# Antibody substitutions at a charged surface of a DUF5915 domain

The site on this DUF5915 domain-containing protein from Actinomycetes mixes arginines and glutamates across helices, loops and strand edges. A binder must accommodate opposite charges at close spacing and compensate for the water it displaces from them. All structures and effects described here come from computation, not from experiment.

Target sequence: MASEAGATLALDLDLTPELRRAGLARDAIRLIQETRKNSGLEATDRIRLRYQPHREEAARALVEHRTLVADEVLATDCAEGTPTWPDAESFTDEPLGLTFGSAAHEVLAPGPERAPG

Starting antibody Fv: VH: EVQLQESGPSLVKPSQTLSLTCSVTGDSVTNDWWSWIRKFPGNKLEYMGYISSDGDTIYHPSLKSRISITRDTSKNQYYLQLNSVTTEDTATYYCASSLGDVWGAGTTVTVSS VL: DIVLTQSPATLSVTPGDSVSLSCRASQSLDDDLHWYQQKSHESPRLLIKYVDALASGIPSRFSGSGSGTDFTLSINSVETEDFGMYFCQQTGKDPRTFGGGTKLEIK

Here is the predicted structure of the unmutated complex.
């Protein structure tokens, strides 16, 4: 970040919808990483993740940035839906409009095969 | 818990304007995108349009010349206005979150002389 | 507009049967296909999001599958509370559109 950015920042009111959604994706990453830590996971532990957007902007953000989110939170199995794992922990963030559930990945192998529906 | 409730007339005359209100409780109308959907006799559904968290709208092209979706953030409501109605606009009208997680109970509007 | 064609229009089954409902899109979709149930005198209820993701609170006897233009809602062991209308919906392109519906009725 340049020290002369003060005047430039006054002109940075033109956030595109894409930039706002990138920010929402980063907010989702932060929330999931916080949940990992609160659940006692080590930084390198992998998880299985399901998420349910309740707000349009969150849904669009996760469609656009799903790979980034999965990579950043170390999810080997990341998809929309309801977690079916008995040990899943769920969290809902009302301002973001996102529910997610996660469980530690028992092995480094891929997560459970995605069933039809 | 987010709840939606439609209100407005159950009978409208042809050529008049249909106006409906959706009251939102448990969330701010500015925190999501909100839609109007209608079900015709014969069980056909039409996604009429939706209003974004920023107040921008997207409408079904067949309705674009006569539909308006607006909101009032101070009342936490959003509205449907459909101009120049005909008997073919007779339907049950629903307000819903744009992703369909939450729906109102619906209100049946008959367009008849 | 993307047209969604559902078949069959009506499906009569005995409780306990397993059934599949078809939705065909007029053009290829990514995963932006969803399923709703609507029982008599009720609002639509979201069942399946994005082809195969079970919506919150929906029993596991419901499932979805498909890709491209061909999508399926499956109900394993139909229960008496399952009869009603089923609609597919696409949200990938505006205008968002619904299929014509399949009526599931108890024989």
């Amino acid at each position: 970040m340049a020290s002369e950015a003060g005047a430039t920042l006054a002109l940075d009111l033109d956030l595109t919808p894409e930039l706002r959604r990138a920010g929402l994706a980063r907010d989702a990453i932060r929330l999931i990483q916080e949940t990992r830590k609160n659940s006692g996971l080590e930084a390198t532990d992998r998880i299985r993740l399901r998420y349910q957007p309740h707000r349009e902007e969150a849904a669009r953000a996760l469609v656009e940035h799903r790979t980034l989110v999965a990579d950043e939170v170390l999810a080997t199995d990341c998809a929309e839906g309801t977690p079916t794992w008995p040990d899943a922990e769920s969290f809902t963030d009302e301002p973001l409009g996102l529910t997610f559930g996660s469980a530690a990945h028992e092995v480094l192998a891929p997560g459970p095969e995605r069933a039809p529906g | 818990e987010v709840q939606l409730q439609e209100s407005g007339p159950s009978l409208v005359k042809p050529s008049q304007t249909l106006s409906l209100t959706c009251s939102v409780t448990g969330d701010s109308v500015t925190n999501d995108w909100w839609s109007w959907i209608r079900k015709f006799p014969g069980n056909k559904l039409e996604y009429m349009g939706y209003i974004s968290s920023d107040g921008d709208t997207i409408y079904h092209p067949s309705l674009k010349s006569r539909i308006s979706i607006t909101r009032d953030t101070s009342k936490n409501q959003y509205y449907l206005q459909l101009n120049s109605v005909t008997t073919e606009d007779t339907a049950t009208y629903y307000c819903a979150s744009s992703l369909g997680d939450v729906w109102g109970a619906g209100t049946t509007v008959t367009v008849s002389s | 507009d993307i047209v969604l064609t559902q078949s069959p229009a009506t499906l009569s089954v005995t409780p306990g049967d397993s059934v599949s409902l078809s939705c065909r899109a007029s053009q290829s979709l990514d995963d932006d296909l969803h399923w709703y149930q609507q029982k008599s005198h009720e609002s639509p209820r979201l069942l399946i999001k994005y082809v195969d993701a079970l919506a919150s609170g929906i029993p596991s006897r419901f499932s979805g599958s498909g890709s491209g233009t061909d999508f399926t809602l499956s109900i394993n062991s139909v229960e008496t509370e399952d009869f009603g209308m089923y609609f597919c919906q696409q949200t990938g392109k505006d205008p968002r559109t619904f299929g014509g519906g399949t009526k599931l009725e108890i024989k």

Residues labelled heavy or light belong to the antibody, numbered sequentially along each chain, and all others belong to the target. Each mutant is compared with the parent, the best design up to that point.

## Heavy D32Y

Heavy Asp32 in CDR-H1 lies against Arg55 and hydrogen-bonds to the Glu56 backbone. With tyrosine here, the mutant ranks far lower. It has no reliable modelled pose, but a bulky, neutral ring is plausibly a poor replacement for a compact carboxylate beside an arginine.

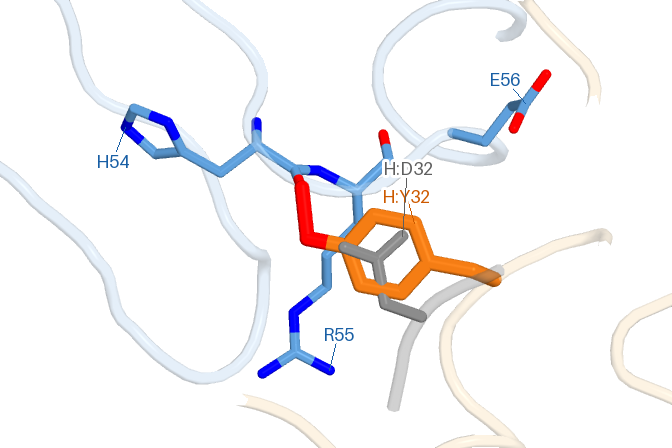
Heavy D32Y is shown near His54, Arg55 and Glu56, with the old side chain gray, the new one orange and target residues blue. These views use one predicted model apiece and draw its polar contacts as dashes; only those that persist from model to model count as bonds in the text.

## Heavy L99V

Heavy Leu99 in CDR-H3 touches Pro53, Arg55, Glu56 and Ala59. Shortening it to valine makes the modelled interaction much weaker. The mutant cannot be placed with confidence; in this parent, the leucine's reach may help seat the loop.

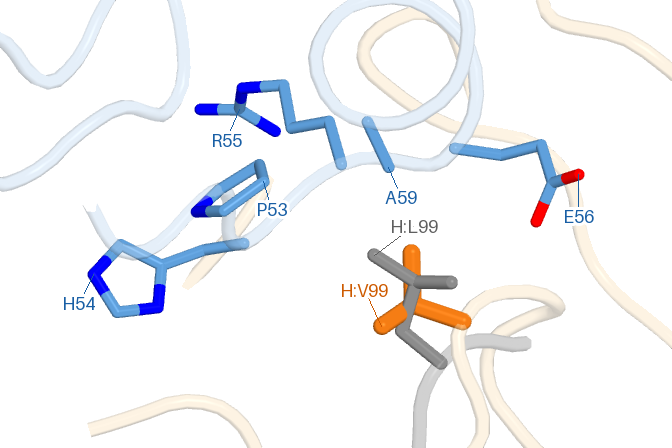
Heavy L99V is shown with target residues Pro53 through Glu56 and Ala59.

## Heavy W33E

The ring of heavy Trp33 rests against Glu56, Glu57 and Arg60. Predicted affinity falls sharply when glutamate replaces it. No dependable pose emerges, and the likely costs are a lost aromatic surface and a negative charge beside acidic target residues.

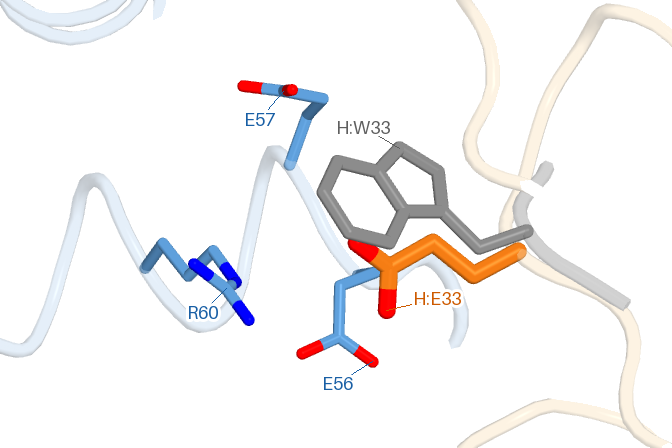
Heavy W33E is overlaid on the parent's pose near Glu56, Glu57 and Arg60.

## Heavy N31R, heavy L99V and light K49R

Heavy Asn31 hydrogen-bonds through its backbone to Arg55, heavy Leu99 covers the patch from Pro53 to Ala59, and framework residue light Lys49 hydrogen-bonds to the Pro53 backbone. The modelled interface improves greatly, and this mutant becomes the parent.

Light Arg49 forms a salt bridge with Glu80. Heavy Val99 and heavy Arg31 both touch Arg55, the latter despite their like charges. Heavy Asp101 also gains a hydrogen bond to His54, and light Tyr50 reaches Val63. The Glu80 pairing is a plausible contributor, although neither arginine is tested alone. Since L99V by itself is unfavorable, its effect either depends on its companions or is outweighed by them.

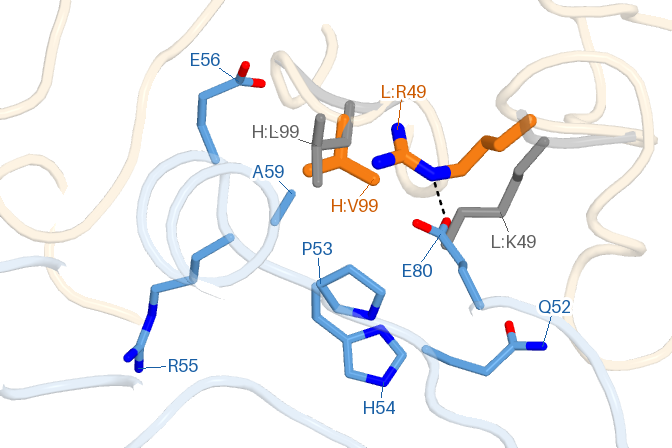
Heavy L99V and light K49R are shown with Pro53, Arg55, Glu56, Ala59 and Glu80.

## Heavy W33F, heavy D56N and light D31I

In the new parent, heavy Trp33 touches Glu56 and Arg60 and hydrogen-bonds to Glu57, while heavy Asp56 and light Asp31 make no persistent contact. Predicted affinity rises, and all three substitutions are carried forward.

Heavy Phe33 retains the Glu56 contact, light Ile31 lies along Arg60 and Glu64, and heavy Asn56 remains unengaged. The pose shifts: light Asp30 and light Asp32 pair with Arg60, and heavy Arg31 with Glu94. In exchange, heavy Asp27 loses its salt bridge to Arg55, heavy Asp54 its bridge to Arg20, and heavy Ser98 its hydrogen bond to Glu56. The gain may reflect better enclosure of Arg60, but it cannot be assigned to one substitution.

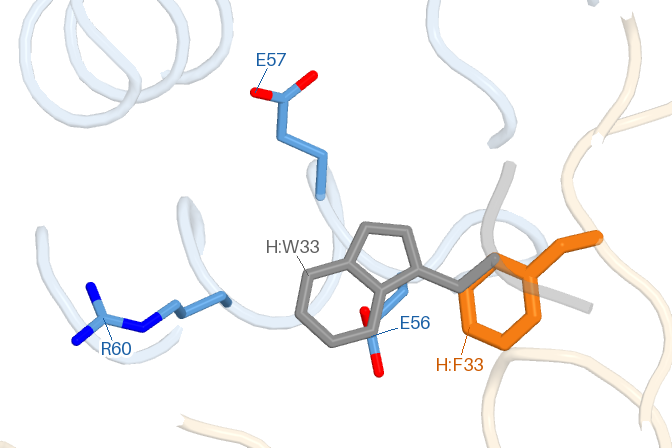
Heavy W33F is shown beside Glu56, Glu57 and Arg60.

## Heavy R31N, heavy V99P and light R49K

Heavy Arg31 pairs with Glu94, heavy Val99 touches His54 and Arg55, and light Arg49 pairs with Glu80. The mutant ranks far below the parent. Heavy Asn31 only grazes Arg55, heavy Pro99 contacts Glu56, and light Lys49 keeps the Glu80 bridge. Loss of the Glu94 pairing and proline's constraint on CDR-H3 are both possible causes.

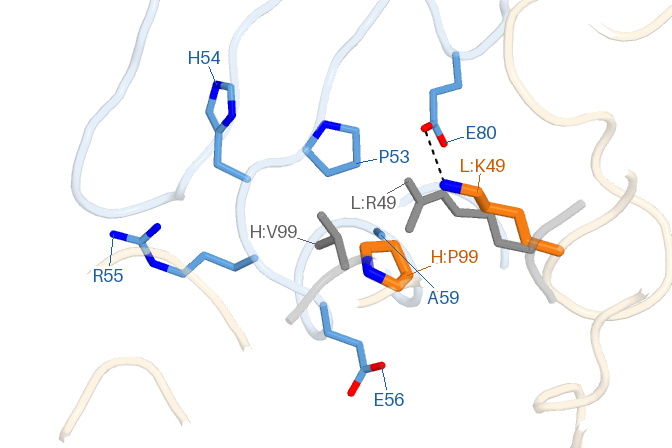
Heavy V99P and light R49K are shown with Pro53 through Glu56, Ala59 and Glu80.

## Heavy F33H, light I31E and light D52W

Heavy Phe33 touches Glu56, light Ile31 lies along Arg60 and Glu64, and light Asp52 forms a salt bridge with Arg66. The modelled interface deteriorates markedly. Neither heavy His33 nor light Glu31 holds a lasting contact, and heavy Asp32 loses its bond to the Glu56 backbone. Light Trp52 reaches Val63, which apparently does not offset the lost charge pair and packing.

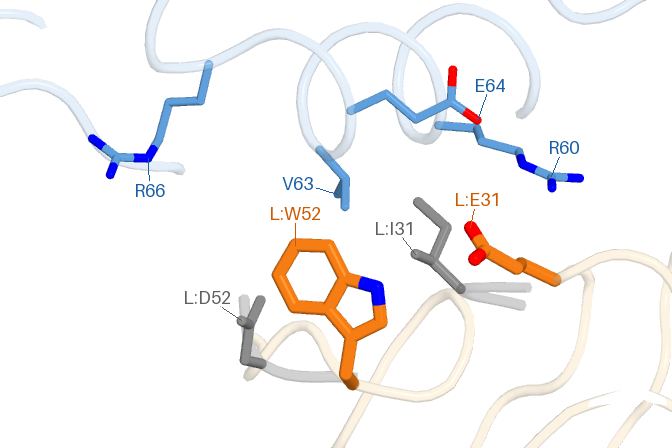
Light I31E and light D52W are shown with Arg60, Val63, Glu64 and Arg66.

## Heavy D32N, light D32N and light Y50I

Heavy Asp32 engages Arg55 and the Glu56 backbone, light Asp32 pairs with Arg60, and light Tyr50 covers Ala59, Arg60 and Val63. Together, the substitutions give a large fall in predicted affinity and leave the pose uncertain. The amides preserve shape but remove charge near target arginines, while isoleucine lacks the tyrosine's broad face. Any of these could be responsible.

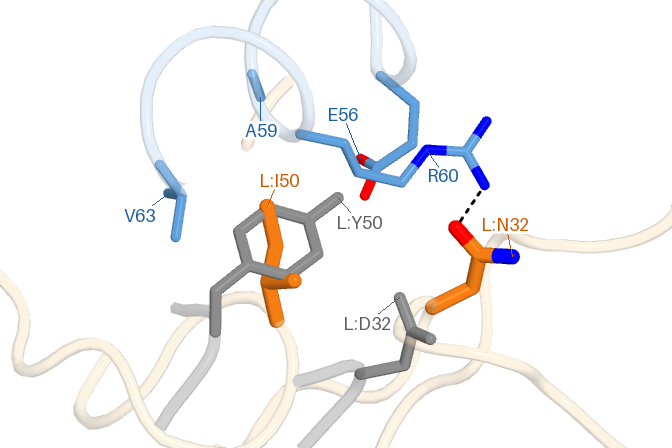
Light Y50I and light D32N are shown with Glu56, Ala59, Arg60 and Val63.

## Heavy S98K, light D32S and light R49K

Heavy Ser98 lightly brushes His54, Arg55 and Glu56, whereas light Asp32 and light Arg49 pair with Arg60 and Glu80, respectively. The modelled interaction gets much weaker, and no trustworthy arrangement is found. Serine cannot supply a salt bridge to Arg60, and the lysine at heavy 98 may crowd or repel Arg55.

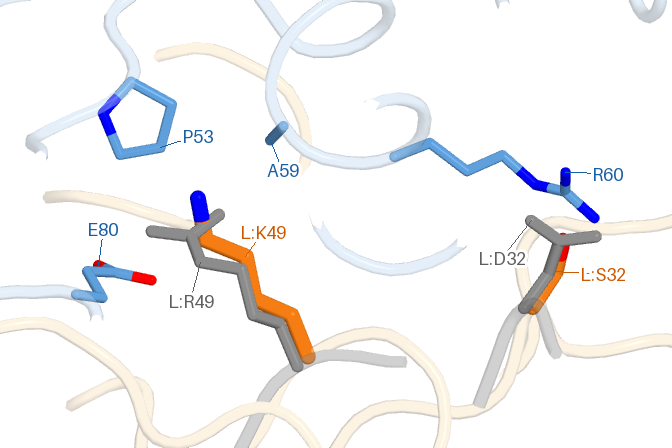
Light R49K and light D32S are overlaid on the parent's pose near Pro53, Ala59, Arg60 and Glu80.

## Light G92N

Light Gly92 in CDR-L3 has no sustained contact with the target. Asparagine leaves predicted affinity essentially unchanged, and the parent is retained. The new side chain also stays clear of the target, which probably explains the indifference. Light Arg49 loses its packing against Glu80 at no evident cost.

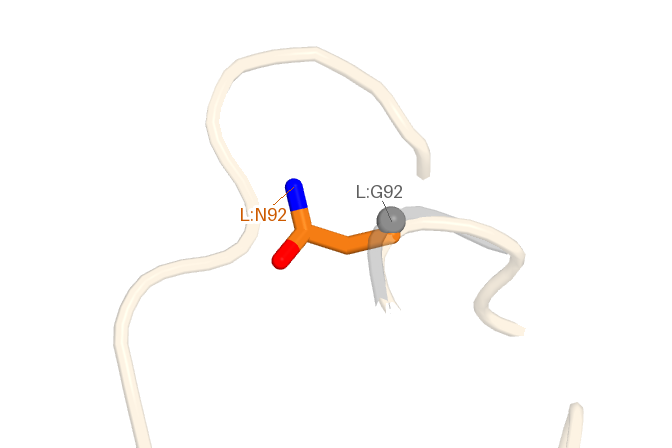
Light G92N is shown with no target residue close enough to be drawn.

## Light I31S, light D32Y and light S56T

Light Ile31 touches Arg60 and Glu64, light Asp32 pairs with Arg60, and the backbone of light Ser56 hydrogen-bonds to Glu80. This combination ranks much lower and has no well-defined pose. It removes both nonpolar cover and negative charge from around Arg60, a plausible explanation, although the threonine may also contribute.

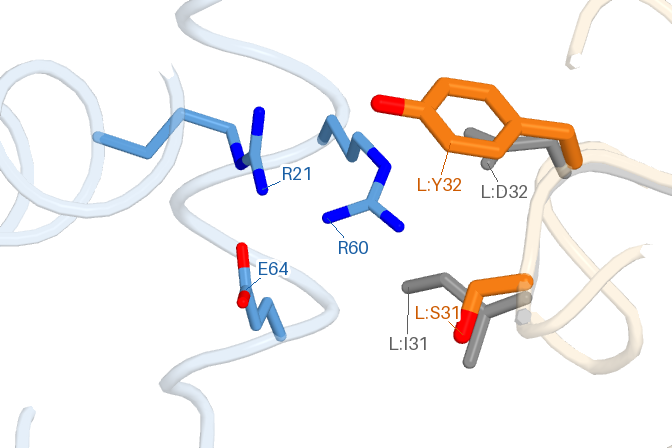
Light D32Y and light I31S are overlaid on the parent's pose near Arg21, Arg60 and Glu64.

## Heavy D32S

Heavy Asp32 still touches Arg55 and bonds to the Glu56 backbone. With serine in its place, the modelled interface deteriorates severely. Heavy Ser32 makes only a glancing contact with His54, heavy Phe33 moves from Glu56 to Arg55, and heavy Arg31 loses Glu94. Light Tyr50 now bonds to the Glu56 backbone. The aspartate thus appears to position its CDR-H1 neighbors as well as making its own contacts.

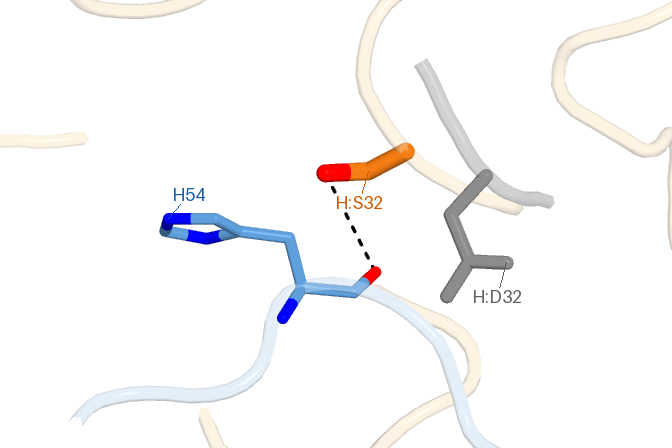
Heavy D32S is shown near His54, with the parent overlaid on the mutant's pose.

## Heavy F33R, light I31R and light S56Y

Heavy Phe33 rests against Glu56, light Ile31 against Arg60 and Glu64, and light Ser56 bonds through its backbone to Glu80. Predicted affinity falls steeply, with no convincing placement of the antibody. Although the arginines could in principle pair with glutamates, they may instead repel Arg60, and tyrosine may be too large beside Glu80.

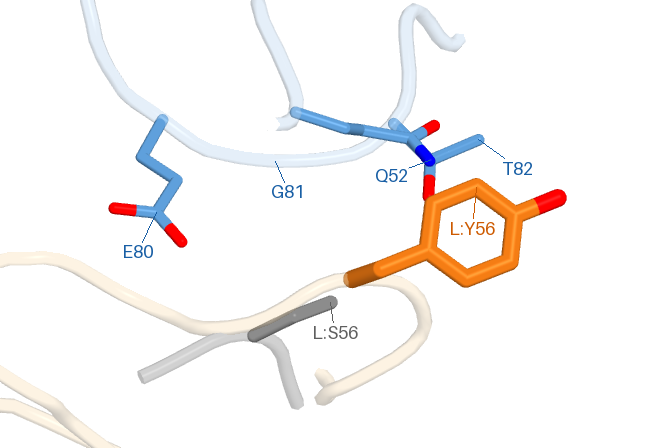
Light S56Y is shown with Gln52, Glu80, Gly81 and Thr82.

## Heavy D32T

Threonine here replaces heavy Asp32, the residue that contacts Arg55 and the Glu56 backbone. The modelled interaction is weaker, though by less than with serine. Heavy Thr32 hydrogen-bonds to the His54 backbone and heavy Arg31 also bonds to His54, while heavy Phe33 leaves Glu56. The new bonds may partly compensate, but a hydroxyl does not seem to reproduce the carboxylate's role.

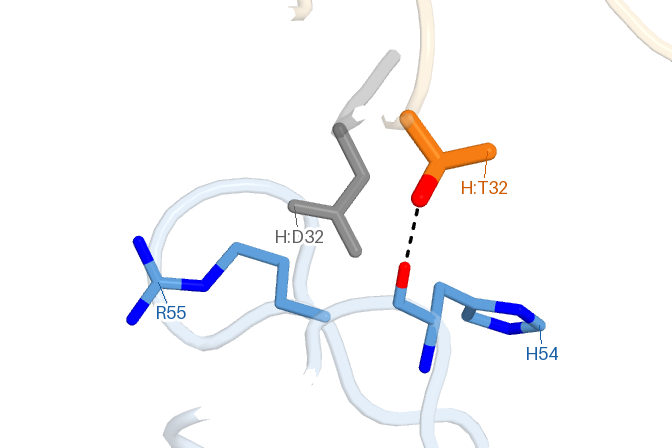
Heavy D32T is shown near His54 and Arg55, with the parent overlaid on the mutant's pose.

## Light R49L, light D52E and light A55V

Light Arg49 pairs with Glu80, light Asp52 pairs with Arg66, and light Ala55 sits at the edge of contact with Glu80. The mutant ranks far lower. It adopts a different pose, with light Leu49 against Ala43, light Val55 against Thr44 and light Glu52 just reaching Lys37. Leucine cannot pair with Glu80, which may help release the original arrangement, but the substitutions are not separated.

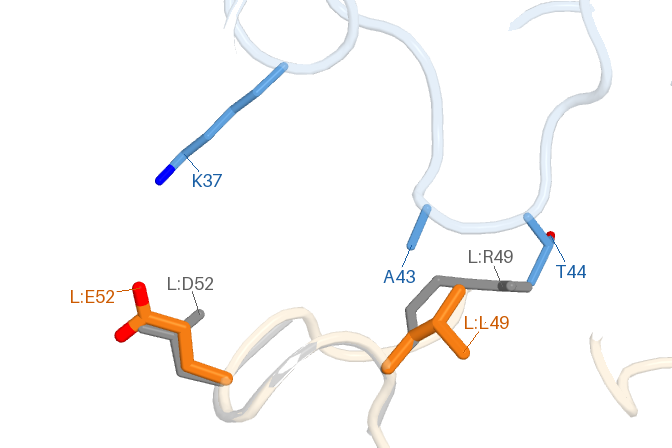
Light R49L and light D52E are shown near Lys37, Ala43 and Thr44, with the parent overlaid on the mutant's pose.

## Heavy S53D

Heavy Ser53 in CDR-H2 makes no consistent contact with the target. Aspartate makes the modelled interaction stronger, and the mutant becomes the parent. Heavy Asp53 forms a salt bridge with Arg55. The likely benefit is that this arginine regains a charge partner, having lost heavy Asp27 in the earlier pose shift.

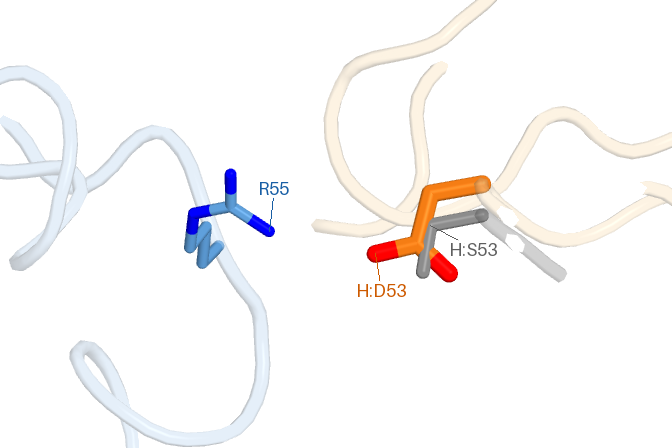
Heavy S53D is shown beside Arg55.

## Light R96L

Light Arg96 in CDR-L3 forms a salt bridge with Glu56. Predicted affinity falls on substitution with leucine. Light Leu96 does not engage the target, and heavy Phe33 loses its contact with Glu56. Light Tyr50 gains a hydrogen bond to that glutamate, but a neutral donor apparently does not replace the positive charge.

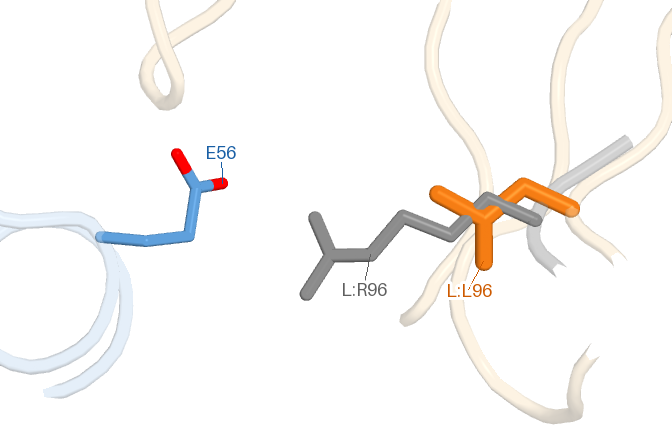
Light R96L is shown beside Glu56.

## The resulting design

The best design is the heavy S53D mutant, which also carries heavy N31R, W33F, D56N and L99V and light D31I and K49R. It ranks far above the starting antibody, and its interface is predicted with confidence.

Final antibody Fv: VH: EVQLQESGPSLVKPSQTLSLTCSVTGDSVTRDFWSWIRKFPGNKLEYMGYISDDGNTIYHPSLKSRISITRDTSKNQYYLQLNSVTTEDTATYYCASSVGDVWGAGTTVTVSS VL: DIVLTQSPATLSVTPGDSVSLSCRASQSLDIDLHWYQQKSHESPRLLIRYVDALASGIPSRFSGSGSGTDFTLSINSVETEDFGMYFCQQTGKDPRTFGGGTKLEIK

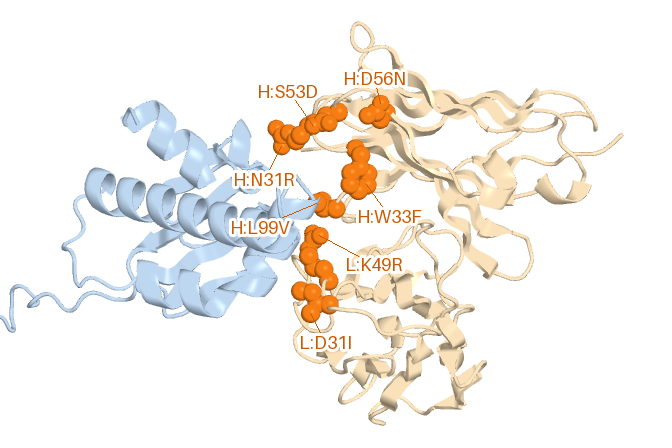
The final complex is shown with the target pale blue, the antibody pale orange and side chains that differ from the start as orange spheres.

## What the predictions favor at this site

The predictions favor charges matched to individual target residues. Single substitutions give the clearest support for aspartate at heavy 32, beside Arg55 and the Glu56 backbone, aspartate at heavy 53 for Arg55, and arginine at light 96 for Glu56. The final model also pairs light Asp30 and light Asp32 with Arg60, light Asp52 with Arg66, light Arg49 with Glu80, and heavy Arg31 with Glu94, although their individual contributions are not isolated.

Between these pairs, the favored design places largely nonpolar side chains: heavy Phe33 against Glu56, heavy Val99 against His54 and Arg55, light Ile31 along Arg60 and Glu64, and light Tyr50 across Ala59, Arg60 and Val63. The valine is supported only in combination with other substitutions. Small light Ser56 adds hydrogen bonds to Gln52 and Glu80.

The predictions argue against neutralizing heavy Asp32 or light Arg96, and against replacing the aromatic ring at heavy 33 with an acid. On the less direct evidence of combined substitutions, they also discourage removing the partners of Arg60, Arg66 or Glu80, or putting charged side chains where heavy Phe33 and light Ile31 provide packing.